Target, a T9SS type A sorting domain-containing protein from Pontibacter: MECYLAESVTGLPDAITLRAFPSPFDNYLQVQVTSNEEQGSVIVLYNAQGRIIRSQANTLKRGINTISLTELDLASGIYFLKVTTADQQQVLKLVSE

Starting binder, a nanobody (VHH): QVQLQESGGGLVQPGGSLRLSCAASGSVSRITMMGWYRQVPGKERELVATITRGGLTVFADSARGRFTISRGNAKNTVYLQMNNLKPEDTAVYYCWSMYKGPKSKETWGQGTQVTVSS

Co-folded model of the target and the binder:
Amino acid sequence: MECYLAESVTGLPDAITLRAFPSPFDNYLQVQVTSNEEQGSVIVLYNAQGRIIRSQANTLKRGINTISLTELDLASGIYFLKVTTADQQQVLKLVSE
Amino acid sequence: QVQLQESGGGLVQPGGSLRLSCAASGSVSRITMMGWYRQVPGKERELVATITRGGLTVFADSARGRFTISRGNAKNTVYLQMNNLKPEDTAVYYCWSMYKGPKSKETWGQGTQVTVSS
């Protein structure tokens, strides 16, 4: 239920930020990528052993981009979501139940 | 529009090495990522390795530690150095690129066969 976070203005632009819902997830995952520019991306979901479960190329718009991963049908456990753009790479640890 | 031309595939013994090359032509200034996917007949095409314009990489687990990916000096060529090849690496390898523009653009080469057999 803690979707609110206090924001702070740092003055430093980050190229991307990454959030994913729900947590824990099951057969569906919504990925939000915030980008400061239009650019290409590769999104990869890994299992705990480093095996790729899904990969998807996307074009990000400036601002918030929502990308859905569906029909995941995964075992319970730890997963990693990596988003890679030309100059930035971000990783989230996720739990499937 | 981008065109991709692969080279360097072939037949090699287990434990051997191959270097795949892919040259991009056309609207190359908009390419933000290049890389390699592979496909075994009857299976979906799978990511092997990608590299971004900024040098960031993604590797499949099967490639990590054995394969390296790099870009040429002109930045419109990508290389896949494949070492310690195993029979399970046998596949058609496709060069891939991602393009900055109003719509997502993936471009694929025609593929080059890599066969690892004793």

The site was a face of target strands, including G40 to V44 and A57 to T59, together with the turn at A86 and D87. The binder's CDR2 lay against that turn, CDR1 reached S41, V42, T85 and A86, and CDR3 covered the strands. Nanobody numbering is sequential along the chain. Nothing was assayed, so all structures and effects on binding are model predictions.

## Mutant 1: L56I

Binder L56, in CDR2, packed against target T84, D87, Q88 and Q89. The predicted verdict on L56I was a greatly impaired binder. No reliable pose emerged, perhaps because isoleucine branches closer to the backbone and fitted that surface poorly.

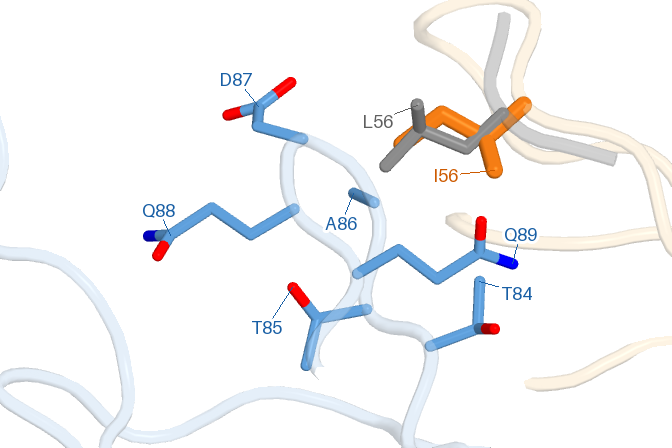
L56I near target T84 to Q89, with the old side chain gray, the new one orange and target residues blue. Dashes in these pictures mark polar contacts in a single prediction; the text counts only contacts that most of the models share.

## Mutant 2: L56Y

The same leucine was replaced with an aromatic ring. With L56Y, the binder likely ranked far below the parent sequence. Its placement was uncertain, and tyrosine may have been too bulky.

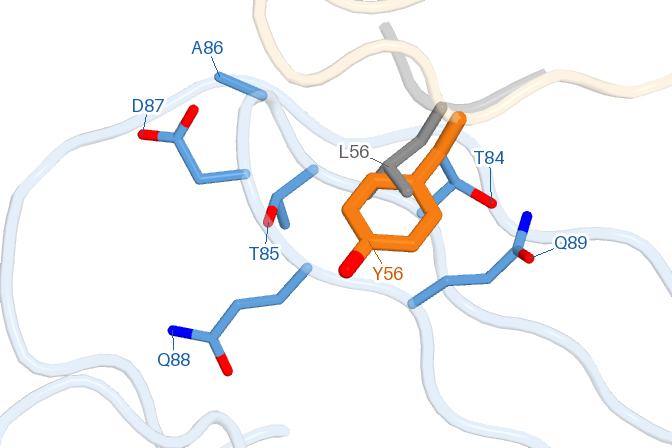
L56Y beside target T84 to Q89.

## Mutant 3: L56N

L56N put a polar side chain of roughly leucine's shape against the same target residues. The prediction was a major setback, again without a dependable pose. Together, these replacements suggested that both leucine's shape and its nonpolar character mattered.

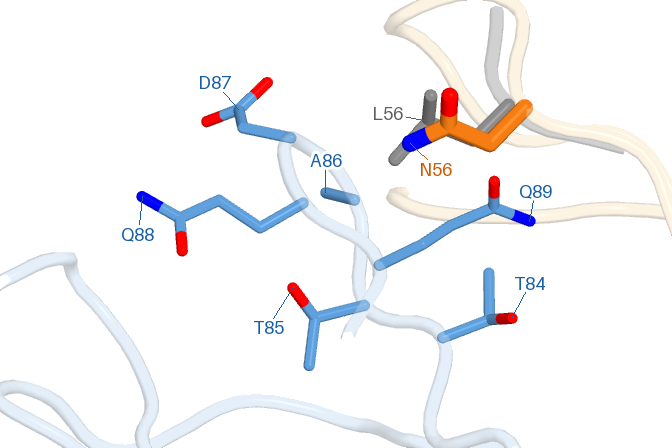
L56N with target T84 to Q89.

## Mutant 4: V58D

Binder V58, also in CDR2, only grazed target V44, Y46, K82, T84 and Q89. Predicted affinity for V58D declined sharply from the parent sequence. The complex could not be modelled with confidence. Burying a charge near V44 and Y46 was probably costly, even with K82 nearby.

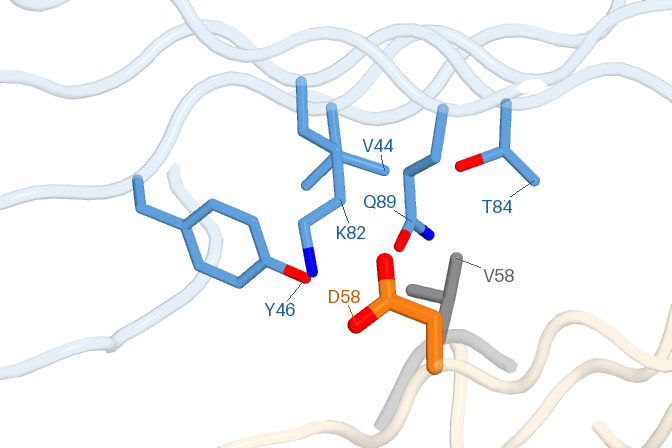
V58D overlaid on the parent pose, with target V44, Y46, K82, T84 and Q89.

## Mutant 5: M33I

Binder M33, in CDR1, rested on target S41, V42 and T85. Swapped into the parent sequence, M33I severely impaired predicted binding. No trustworthy pose resulted, and the shorter, branched isoleucine may have lacked methionine's reach and flexibility.

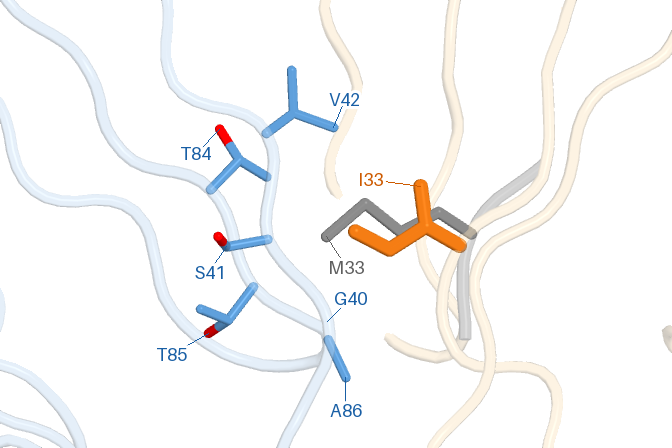
M33I among target G40 to V42 and T84 to A86.

## Mutant 6: G101A

Binder G101, in CDR3, just brushed target E38. G101A was predicted to benefit binding, and it was carried forward.

The alanine made no steady target contact. Elsewhere, binder K103 gained packing on E38 and binder S104 a hydrogen bond to the G40 backbone, while binder M33 lost V42. The effect was probably indirect, with alanine restricting a loop that glycine had left flexible.

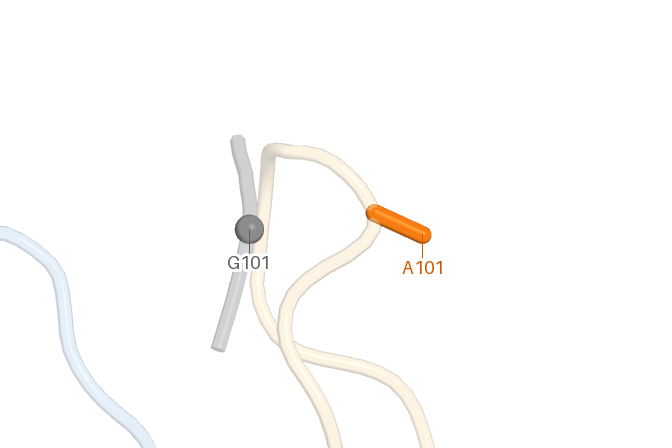
G101A, with the earlier binder overlaid on the new pose.

## Mutant 7: S104Y

Binder S104, in CDR3, hydrogen-bonded to the target G40 backbone and, through its own backbone, to T59. S104Y came out as an improved binder in the prediction and joined G101A in the parent sequence.

The tyrosine packed against target E38, Q39, G40 and T59, and binder E106 gained contact with A57. Binder K100 lost its salt bridge to E37, and K103 its packing on E38. Broader packing may have helped in this background, but with so much shifting, the ring was not clearly the cause.

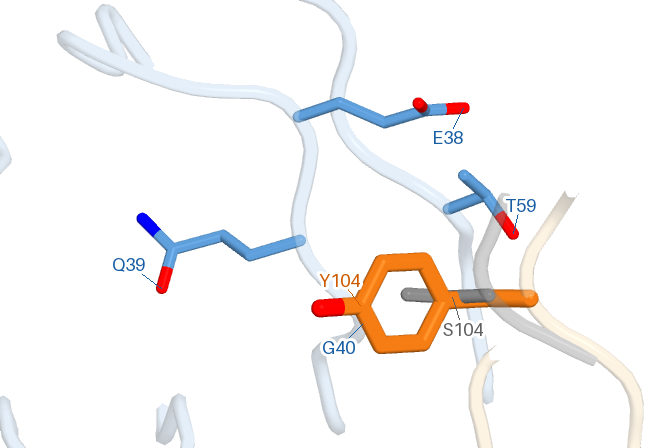
S104Y with target E38, Q39, G40 and T59.

## Mutant 8: T57A

Binder T57, in CDR2, made a backbone hydrogen bond to target Q89. With T57A, the binder was expected to fall far below the parent sequence, and no convincing pose was found. The contact alone did not explain this, since alanine has the same backbone. Threonine's preference for extended strands may have held CDR2 in shape.

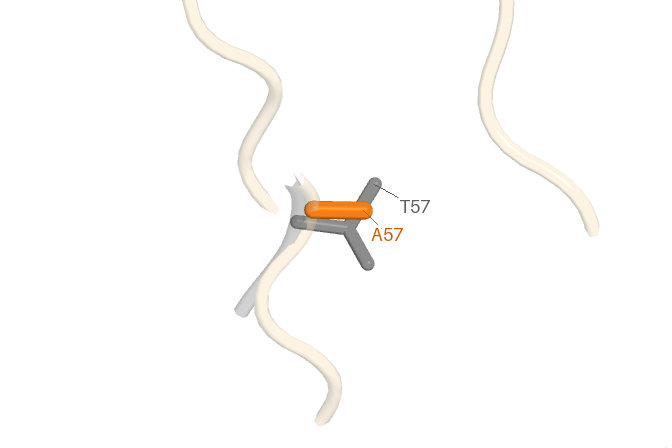
The binder's T57A replacement.

## Mutant 9: M98N

Binder M98, in CDR3, lay against target G40 and A57. M98N amounted to a large predicted setback and left the pose uncertain. Those small target residues offer a shallow nonpolar surface, which a short amide probably covered poorly.

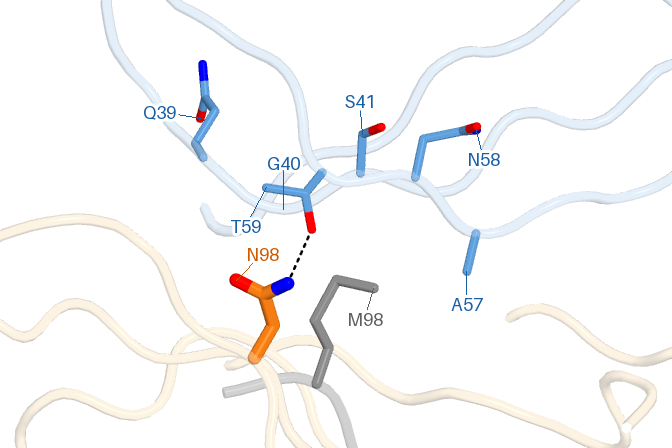
M98N near target Q39 to S41 and A57 to T59.

## Mutant 10: G54H

Binder G54, in CDR2, shared a backbone-to-backbone hydrogen bond with target A86. Computed affinity for G54H showed no real departure from the parent sequence, and it was not kept. Histidine packed on A86 and D87, but the hydrogen bond disappeared and binder L56 lost T84. Gains and losses apparently cancelled.

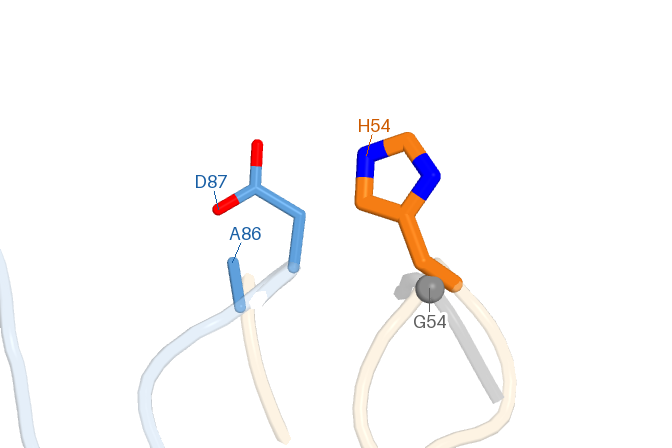
G54H beside target A86 and D87.

## Mutant 11: V58Y

By now, binder V58 packed on target T84. Introducing V58Y badly weakened predicted binding and gave no reliable pose. The ring was probably too large for the space over the target strands.

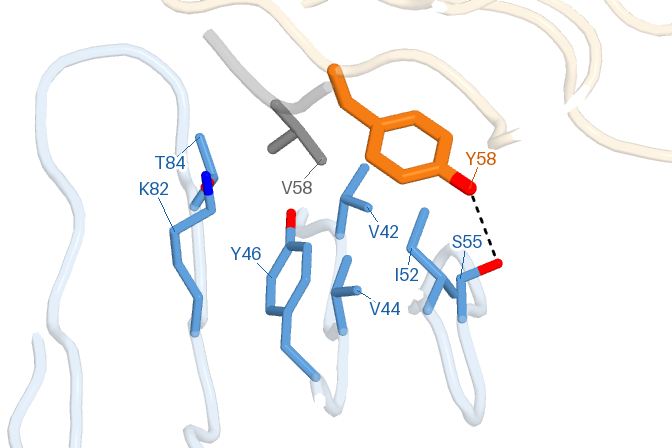
V58Y near target V42, V44, Y46, K82 and T84.

## Mutant 12: V58I

V58I added a single carbon to the valine resting on target T84. It was predicted to be beneficial and was carried forward. Isoleucine kept T84 and also packed on V42 and V44. It likely filled a small nonpolar gap without aspartate's charge or tyrosine's bulk.

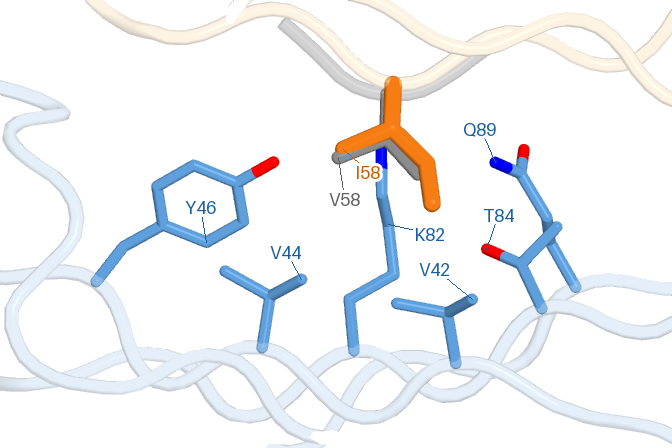
V58I with target V42, V44, Y46, K82, T84 and Q89.

## Mutant 13: Y104S

Binder Y104 packed on target E38, Q39, G40 and T59, with a backbone hydrogen bond to T59. Y104S restored the original serine, and the predicted verdict was an equivalent binder. The parent sequence kept tyrosine.

Serine hydrogen-bonded to the G40 backbone, bonded through its own backbone to E38 and T59, and packed on T59. Binder R64 gained a hydrogen bond to the G50 backbone, while binder D61 lost its packing there. Tyrosine's earlier advantage thus seemed to depend on the background, which now included I58.

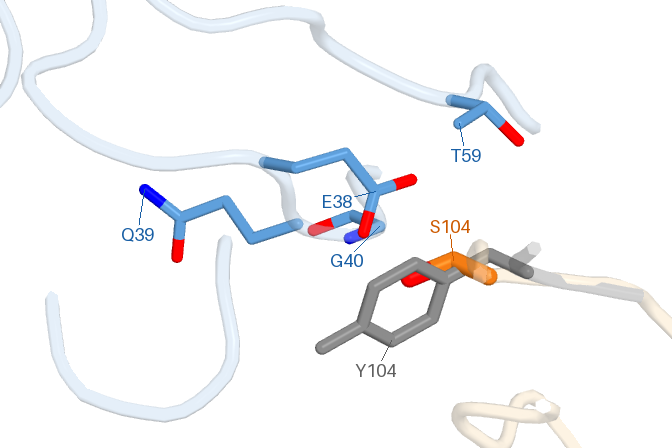
Y104S with target E38, Q39, G40 and T59.

## Mutant 14: E106R

Binder E106, in CDR3, packed on target A57. With the charge reversed by E106R, the binder likely ranked below the parent sequence. Arginine still touched A57 and binder M33 regained V42, but binder I58 lost V44 and Y104 lost its backbone bond to T59. The cost may have come from a shift in how the binder sat.

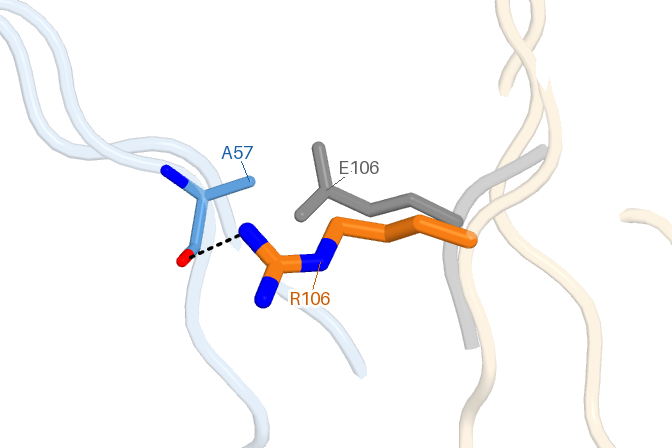
E106R beside target A57.

## Mutant 15: I58W

Binder I58 sat on target V42, V44 and T84. I58W was a severe setback in the prediction, with no credible pose. Like tyrosine, tryptophan probably overfilled a space suited to a modest aliphatic side chain.

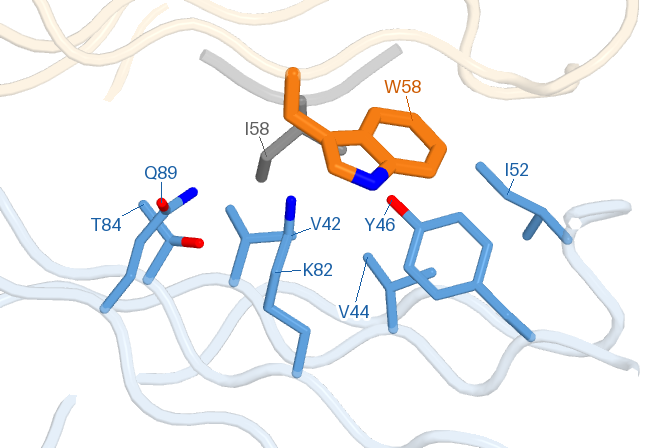
I58W overlaid on the parent pose, near target V42, V44, Y46 and T84.

## Mutant 16: F59Y

Binder F59, in CDR2, had only glancing contact with target Y46 and I52. Predicted affinity for F59Y stayed level with the parent sequence, which kept phenylalanine. Tyrosine touched the same residues just as lightly, so its hydroxyl apparently added little.

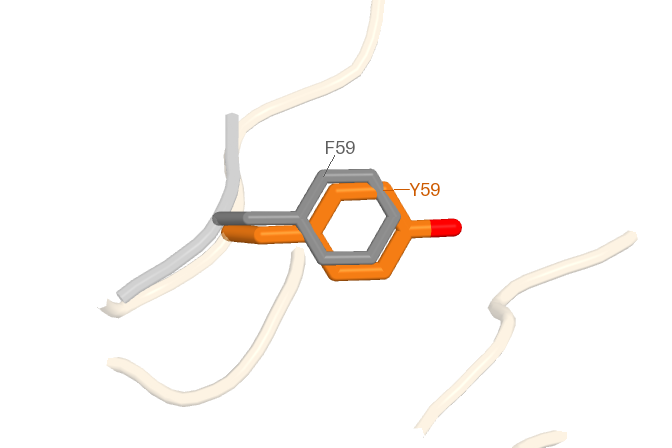
The binder's F59Y replacement.

## Mutant 17: Y104T

Y104T put a small hydroxyl side chain in place of the ring covering target E38 to G40 and T59. It left predicted binding about the same and was not adopted.

Threonine hydrogen-bonded to E38 through both side chain and backbone, and packed on T59. Binder K100 gained a hydrogen bond to the E38 backbone, while binder D61 lost G50. As with serine, polar contacts seemed able to stand in for the ring.

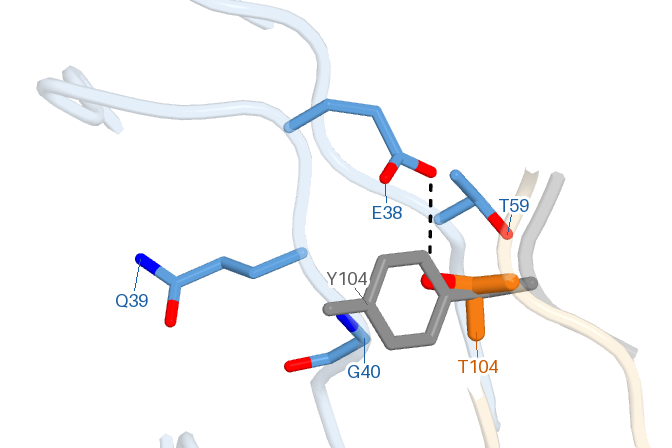
Y104T with target E38, Q39, G40 and T59.

## Mutant 18: T52H

Binder T52, in CDR2, packed on target A86 and hydrogen-bonded to its backbone. T52H was likely neutral for binding, and threonine stayed.

Histidine packed on V42, T84 and A86 and bonded to the T85 backbone. Binder R53 and G54 gained backbone hydrogen bonds to A86 and D87, respectively, and M33 reached G40. However, binder L56 lost D87, T57 lost its bond to Q89, and D61 lost G50. The rearrangement seemed an even trade.

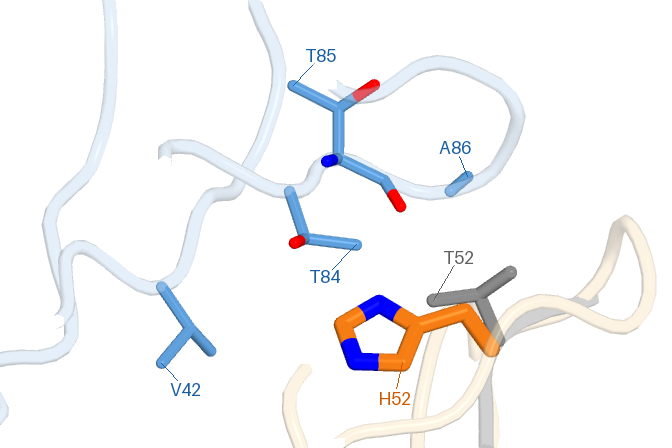
T52H with target V42, T84, T85 and A86.

## The resulting design

The best design combined G101A, S104Y and V58I. It was predicted to bind far better than the starting nanobody, with a confidently modelled interface.

Final sequence: QVQLQESGGGLVQPGGSLRLSCAASGSVSRITMMGWYRQVPGKERELVATITRGGLTIFADSARGRFTISRGNAKNTVYLQMNNLKPEDTAVYYCWSMYKAPKYKETWGQGTQVTVSS

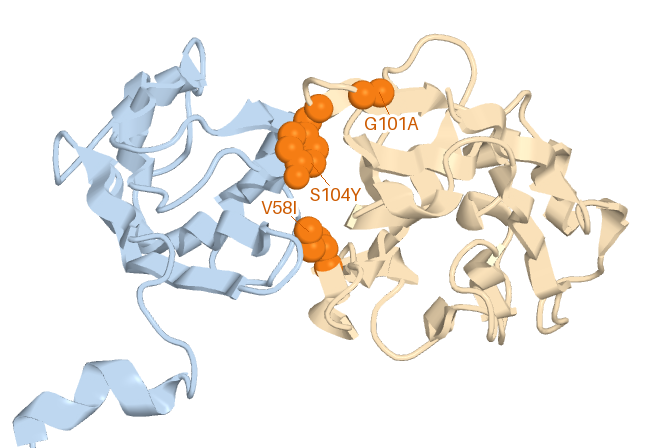
The final complex, with the target pale blue, the binder pale orange and the changed side chains as orange spheres.

## What this target wants from a binder

The predictions favored a CDR2 fitted closely to target T84 through Q89. Binder T52 and G54 hydrogen-bonded to A86, although either could become histidine. Leucine was preferred at binder position 56 and threonine at 57. Position 58 favored a medium-sized aliphatic side chain, with isoleucine best at covering target V42, V44 and T84.

Over the strands, the predictions favored methionine at binder positions 33 and 98, against target S41 and T85 and against G40, respectively, though each faced only one alternative. Binder W96 on target V42 and the framework contacts of L47 and D61 with the G50 to I52 loop went untested. In CDR3, alanine was preferred to glycine at 101, while 104 ultimately accepted tyrosine, serine or threonine.

The predictions argued most strongly against aspartate or large aromatics at binder position 58, isoleucine, tyrosine or asparagine at 56, and the replacements M33I, T57A and M98N. They also disfavored arginine at 106, though less severely.